Substitutions in a minibinder against a Nocardia YbaB/EbfC protein

The target is a DNA-binding protein of the YbaB/EbfC family from Nocardia, or possibly one domain of it. The site is a largely helical surface that mixes hydrophobic and charged side chains, and a 65-residue minibinder meets it with two helices.

Target sequence: MHGDFEELGRKVQRAQYAMAQVRGIGVVRGVSVIVDAENRLLSIDVPNATAIIEAYQAALRDKEPKAAAAMRELNADARLRSVRTFTEANSARLEAERRLRAEPGELYDTRQSWSVFE

Starting binder: SSEEIRMLISGLEPLEREIRKFREEAEKTEDPEEREYILKELRGAEIAYNFLAKQLKIKLRQANQ

Predicted structure:
């Protein structure tokens, strides 16, 4: 019996938790910004910061279907479709197992969007 | 990089085969203690597979830059 995969899964989970805590700080000419590991803009130290952050996040959302269209041919590749389908099956089983063990309020959003490549 | 994409694809294929083997073994195994060991390995392998698949998606997006 090889016990390596359980340990690998734990390492992956710890890495994912640590990545959720990552912050990048950039300062140029007195302007300070903070981003997270997914390059979301968390703060910007300038006038109208709230509007700028909202516009940035709206732009991120707007580009998703455009990026999906650009990736259409690649996403139709049989190997990549197989990876997507298998990933979704893994996620469904993992989520079902977690729901059997947890209160409804303890569930995290475990869905991973393949649409990043749409 | 294309090297990273190639490495990710090469890692996903054997991991998928291992996961399929674990699923079949879990279905055939009646001993609860043995089944628990197999399911723990399966869970870890599925988590690792999905992590690598996520990294592949990220790298494919970057390759168009």
């Amino acid at each position: 019996m090889h016990g390596d995969f359980e340990e690998l899964g734990r390492k992956v989970q710890r890495a994912q938790y640590a990545m959720a805590q990552v912050r990048g700080i950039g300062v140029v000419r007195g302007v300070s910004v903070i981003v997270d590991a997914e390059n979301r803009l968390l703060s910007i130290d300038v006038p109208n910061a709230t509007a700028i952050i909202e516009a940035y996040q709206a732009a991120l959302r707007d580009k998703e279907p455009k990026a999906a269209a650009a990736m259409r041919e690649l996403n139709a590749d049989a190997r990549l479709r197989s990876v997507r389908t298998f990933t979704e099956a893994n996620s469904a089983r993992l989520e079902a197992e977690r729901r059997l063990r947890a209160e409804p309020g303890e569930l995290y959003d475990t869905r991973q969007s393949w649409s990043v490549f749409e | 990089s294309s090297e990273e994409i190639r490495m990710l694809i090469s890692g996903l294929e054997p991991l998928e085969r291992e996961i399929r083997k674990f699923r079949e073994e879990a279905e055939k195994t009646e001993d609860p203690e043995e089944r628990e060991y197999i399911l723990k390995e399966l869970r870890g392998a599925e988590i690792a597979y999905n992590f690598l698949a996520k990294q592949l998606k990220i790298k494919l997006r970057q390759a168009n830059q």

All structures and outcomes here are computed, and none comes from a binding measurement. Each round makes substitutions in the baseline, the best binder so far, and is compared with it.

Round 1. Binder E13 forms a salt bridge with target R79, and I19 rests against target F86, both from the first helix. If we introduce E13Y/I19R, should we expect the binder to improve?

Prediction: No, expect a steep decline. No reliable binding arrangement emerges. Removing a charge pair while putting a charge beside an aromatic ring could explain this, though the two effects cannot be separated.

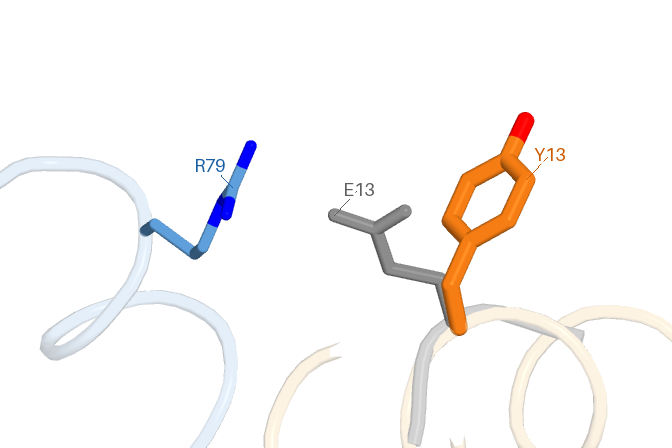
E13Y near target R79, overlaid on the earlier design's pose, with the old side chain gray, the new one orange and target residues blue. Here and below, any dashes link polar atoms that lie close in one sampled model; a bond that most other predictions lack is treated as absent in the text.

Round 2. Binder I19 contacts target F86, while I38 and L56 only graze target M1 and L80. Should I19L/I38L/L56F leave binding intact, or change it?

Prediction: Change it, much for the worse. The binder finds no dependable placement. All three stay hydrophobic, so shape may matter, but the cause is unresolved.

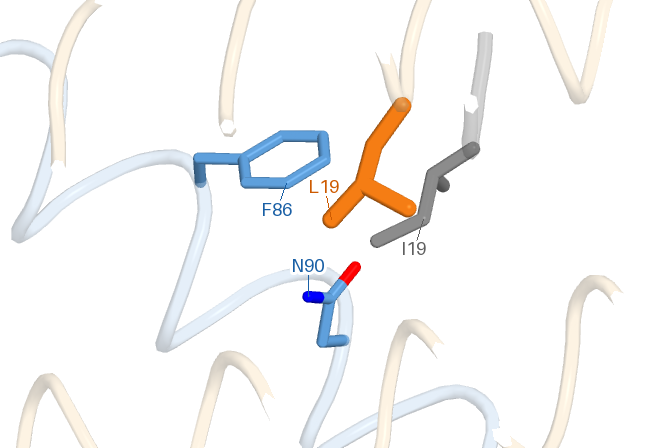
I19L with target F86 and N90.

Round 3. Binder E13 pairs with target R79. On the second helix, L42 touches target R93, and N50 hydrogen-bonds to target N90, S91 and the T87 backbone. Would E13K/L42P/N50M make a stronger or weaker binder?

Prediction: Far weaker, with no trustworthy model of the complex. Each is suspect: lysine may repel the arginine, proline disrupts helices, and methionine cannot reproduce asparagine's hydrogen bonds.

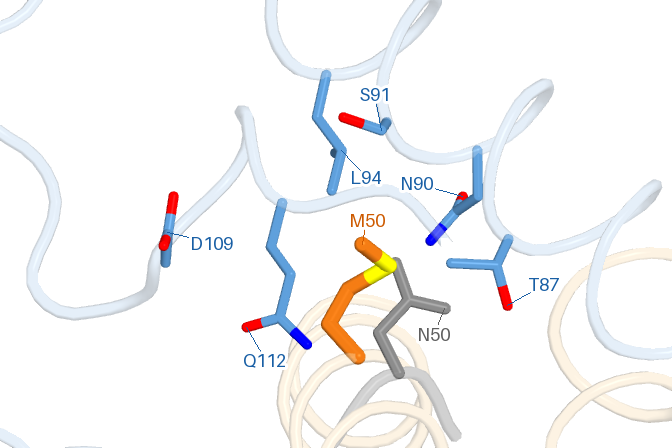
N50M with target T87, N90 and S91.

Round 4. Binder E41 hydrogen-bonds to the backbone of target F5 and E6, E46 forms a salt bridge with target R93, and K57 meets target S113 and W114. Does E41Q/E46D/K57G give better affinity than the baseline?

Prediction: No, much poorer affinity. The pose becomes uncertain. Aspartate may be too short for the salt bridge, and glycine gives up side-chain contact and helix stability.

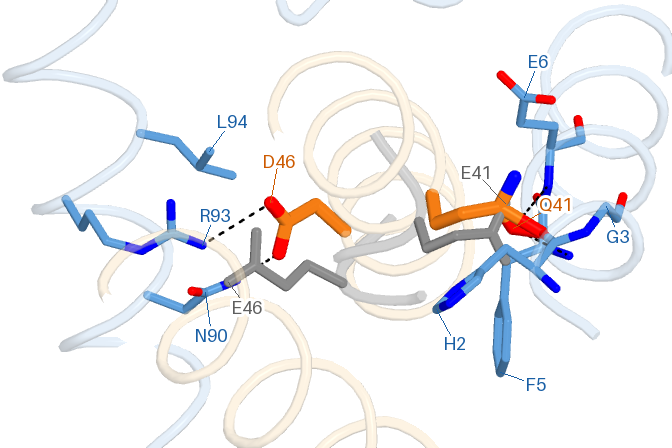
E41Q/E46D with target F5, E6, N90 and R93.

Round 5. Binder E16 lies against target F86, and K57 touches target W114 and bonds to the S113 backbone. True or false: E16K/K57Y would cost some binding.

Prediction: False; it gains binding. K16 keeps its contact and adds a hydrogen bond to target S82. Y57 settles against target V116 and F117, bonding to the V116 backbone. These additions apparently outweigh losses elsewhere, including the salt bridge to target R79. The pair enters the baseline and shares the credit.

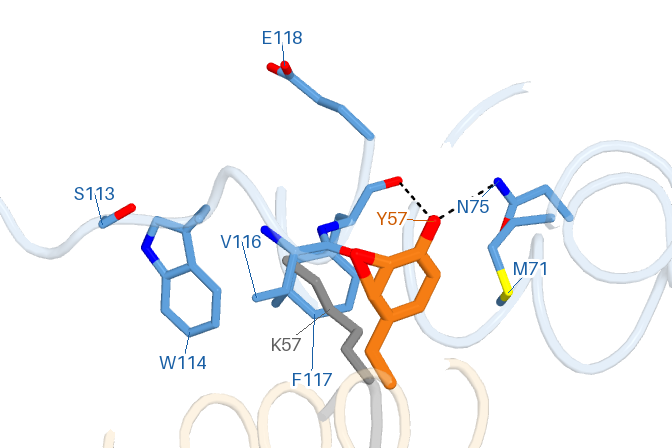
K57Y with target W114, V116 and F117.

Round 6. Binder F51 sits against target V12 and Q16. Compared with the baseline, does the F51S version have improved binding?

Prediction: No, binding is on a par. Serine hardly reaches either residue, suggesting that the ring contributes little. The baseline keeps F51.

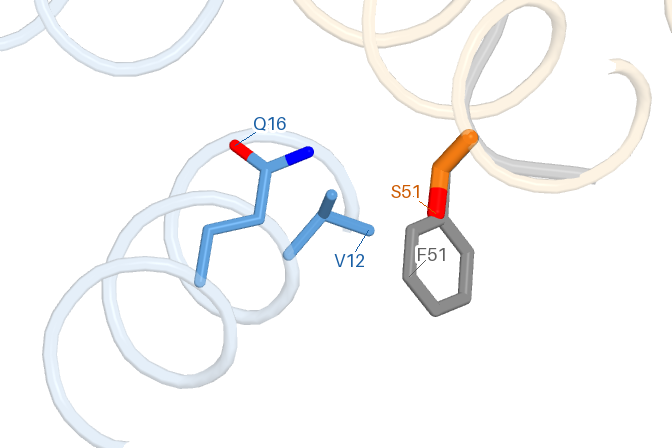
F51S with target V12 and Q16.

Round 7. Binder E41 bonds to the backbone of target F5 and E6, close to the like charge of E6. Y57 engages target V116 and F117. With E41L/Y57N, should we expect improvement?

Prediction: No, expect a large decline. L41 touches only target H2, and N57 only target F117. Both positions lose their hydrogen bonds to the target backbone, a plausible cause.

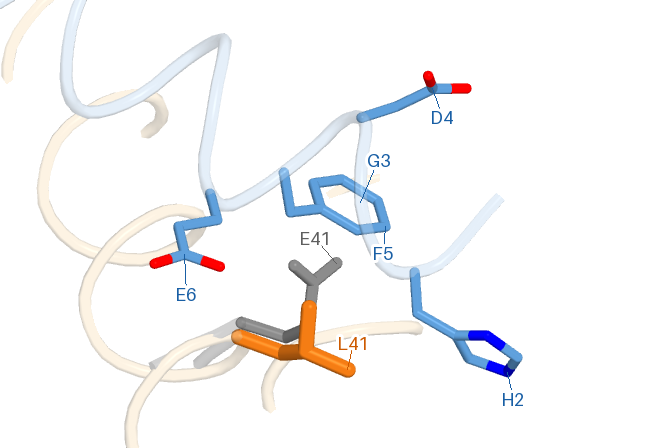
E41L with target H2, F5 and E6.

Round 8. Binder K54 touches target W114. R61 contacts target M71 and pairs with target E64, but also lies near target K63. Should K54R/R61E preserve binding, or change it?

Prediction: Leave it intact. Both new side chains merely brush the target. Losing an attraction and a repulsion together may roughly cancel at position 61. Neither substitution is kept.

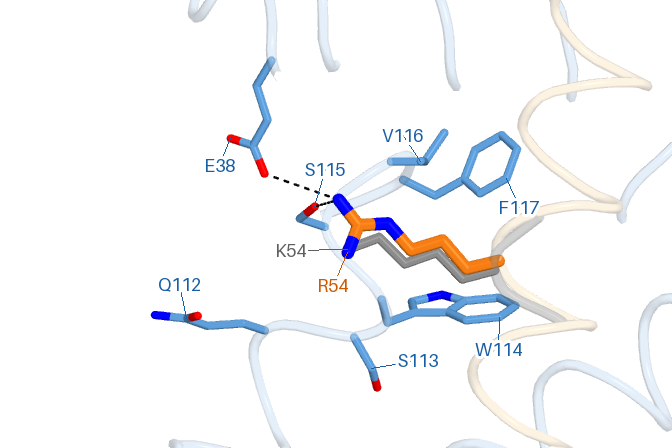
K54R with target S113, W114 and S115.

Round 9. Binder A48, in the second helix, touches target L8. Would you call the A48Y binder stronger or weaker?

Prediction: Stronger. Tyrosine meets the same leucine and may cover it more fully than a methyl group can. The contacts do not fully explain the gain, since binder E18 and Y57 lose some packing. Y48 joins the baseline.

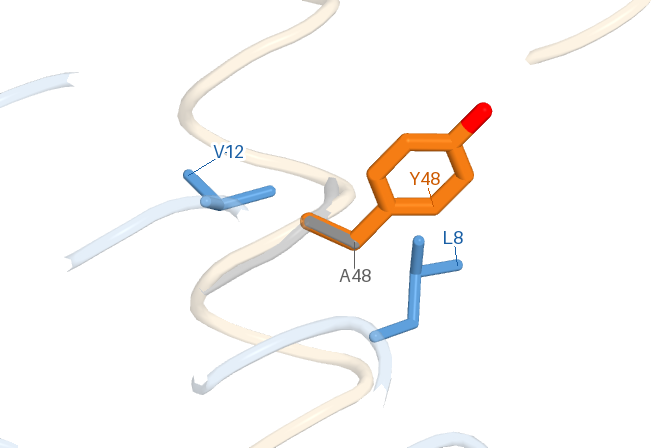
A48Y with target L8 and V12.

Round 10. Binder F51 now contacts target V12. Does F51W offer better affinity than the baseline?

Prediction: No, about equal affinity. Tryptophan also reaches target Q16, but, as with serine, size seems to matter little here. It is not adopted.

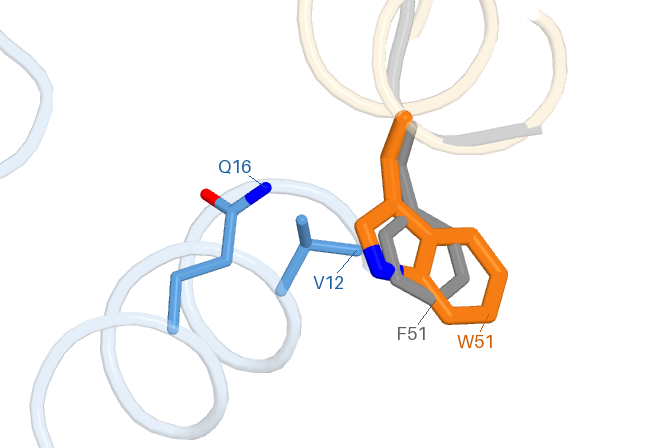
F51W with target V12 and Q16.

Round 11. Binder R20 skims target F86, and F51 rests on target V12. True or false: R20V/F51W would sacrifice some binding.

Prediction: False; binding is retained. V20 packs against target F86 and W51 against target V12. Both positions seem tolerant, and the baseline stands.

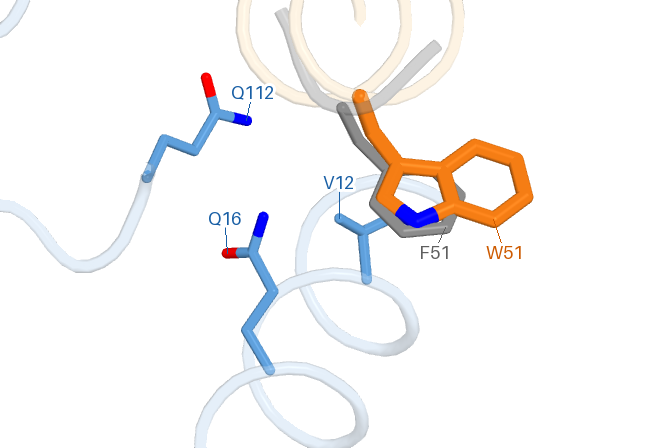
F51W with target V12 and Q16.

Round 12. Binder E41 bonds to the backbone of target D4, F5 and E6, near the E6 carboxylate. F51 contacts target V12, and L56 grazes target L80. Does E41Q/F51W/L56Y improve on the baseline?

Prediction: Yes, binding improves. Q41 touches target D4 and keeps the bond to the target F5 backbone, W51 stays on target V12, and Y56 has no lasting contact. Binder I5 also gains contacts with target D77, R79 and L80. Glutamine may relieve repulsion while still hydrogen-bonding, although no variant isolates it. All three are carried forward.

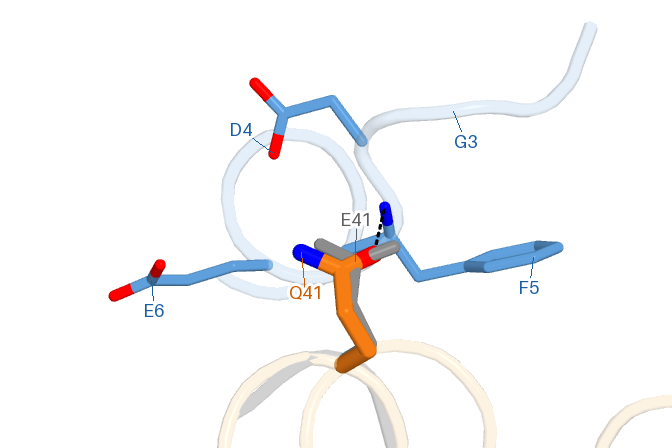
E41Q with target D4, F5 and E6.

Round 13. Binder L12 rests on target V83, F22 on target F5, and N50 bonds to target T87, N90 and S91. If we introduce L12R/F22L/N50H, should the binder improve?

Prediction: No, expect a severe decline. No convincing complex forms. A charge against valine, a lost aromatic pairing and a bulkier residue in the hydrogen-bond network could each contribute.

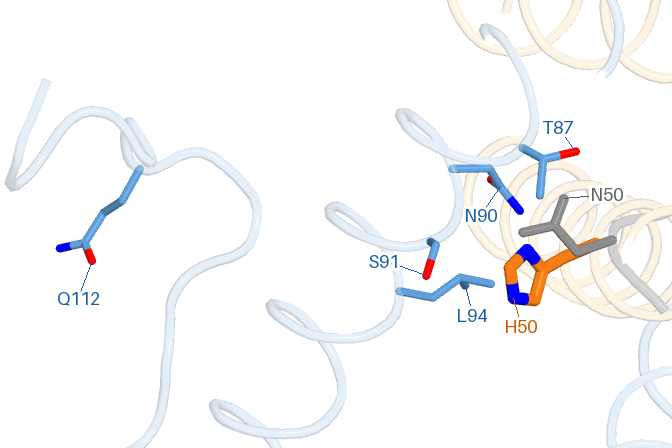
N50H with target T87, N90 and S91.

Round 14. Binder A53 lies just within reach of target V83 and T87, and K54 touches target V116. Should we expect A53F/K54E to maintain binding, or alter it?

Prediction: Alter it, greatly for the worse. F53 presses against target V83, R84 and T87, while E54 has no stable partner. Binder L12 loses target V83, and binder I5 loses target R79 and L80, so the ring may wedge the first helix away.

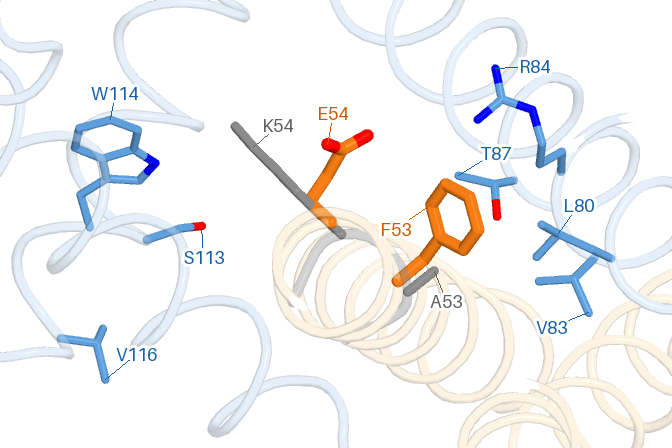
A53F/K54E with target V83, R84, T87 and V116.

Round 15. Binder K16 bonds to target S82 and lies along target F86, while Y37 has a glancing contact with target G3. Would K16L/Y37L yield a stronger or weaker binder?

Prediction: Weaker. L16 still meets target F86 but cannot bond to the serine, and L37 makes no persistent contact. The missing hydrogen bond is a reasonable, unproven explanation.

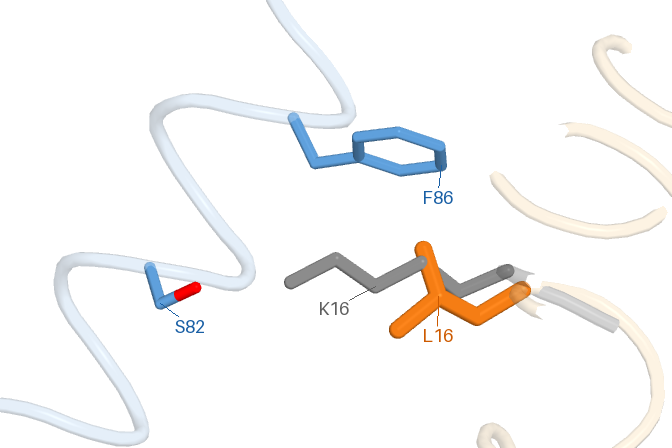
K16L with target S82 and F86.

Round 16. Binder R20 only brushes target F86. Does R20V alone give better affinity?

Prediction: No, affinity is about equal. Valine contacts the ring, as in round 11, but this apparently adds little. R20 stays.

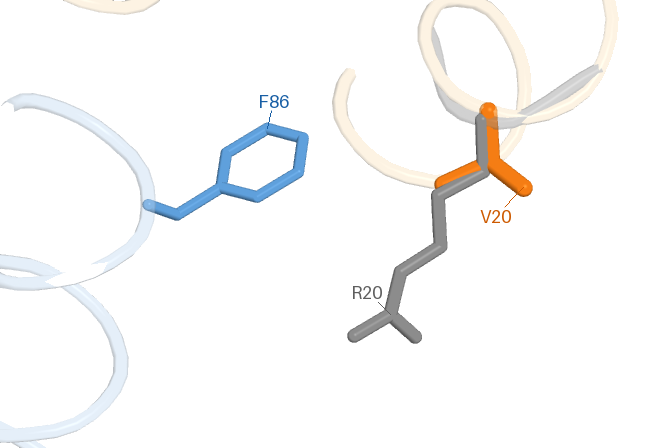
R20V with target F86.

Round 17. Binder E46 pairs with target R93 and touches target N90 and L94. Y57 lies against target M71 and F117, bonding to target N75 and the F117 backbone. True or false: E46D/Y57G would cost binding.

Prediction: True, much binding is lost, and the binder has no credible pose. Round 4 also combined D46 with G57, so shorter reach at 46, the missing side chain at 57, or both may be responsible.

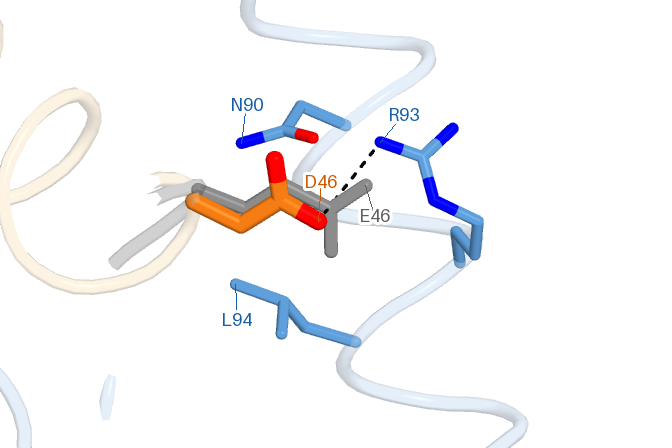
E46D with target N90, R93 and L94.

Round 18. Binder L8 contacts target L80, K16 engages target S82 and F86, and A53 just reaches target V83 and T87. Is binding improved in the L8V/K16G/A53L version?

Prediction: No, binding declines sharply, with no reliable placement. The first helix probably loses packing and stability, while leucine may crowd position 53, as phenylalanine seemed to.

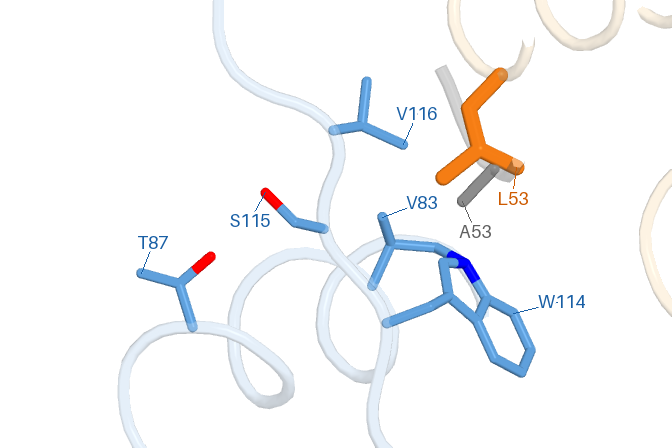
A53L with target V83 and T87.

The best design overall comes from round 12 and carries E16K/E41Q/A48Y/F51W/L56Y/K57Y. It is predicted to bind far better than the starting design, with a confidently modelled interface.

Final binder: SSEEIRMLISGLEPLKREIRKFREEAEKTEDPEEREYILKQLRGAEIYYNWLAKQYYIKLRQANQ

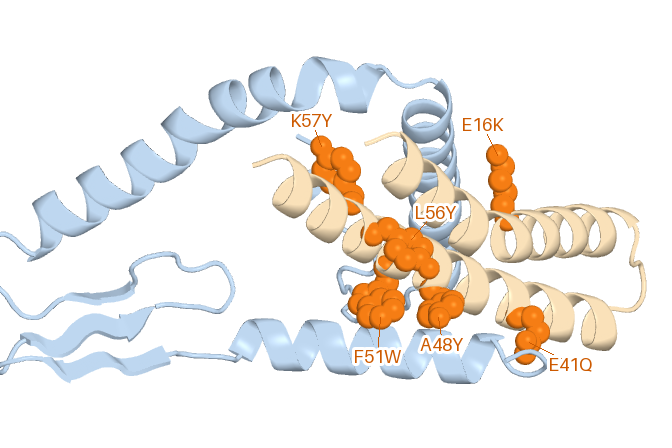
The whole final complex, with the target pale blue, the binder pale orange and side chains that differ from the start as orange spheres.

For this target, the predictions favor hydrophobic side chains along the first helix: binder I5 and L8 at target L80, L12 at target V83, I19 at target F86, and L15 and F22 at target F5. Beside them, they favor lysine at binder position 16, reaching target S82.

On the second helix, they favor binder E46 against target R93, N50 bonding to target T87, N90 and S91, and a neutral hydrogen-bonding residue at 41 beside the target's acidic N-terminal stretch. Tyrosine suits binder position 48, against target L8, and 57, against target M71, N75 and F117. Binder positions 20 and 51 appear permissive.

The predictions argue against charges at binder positions 12 and 19, bulk at 53, proline or glycine within the helices, and discarding the hydrogen bonds at 16, 41, 50 and 57. These cautions all come from combined substitutions, so each is less certain on its own.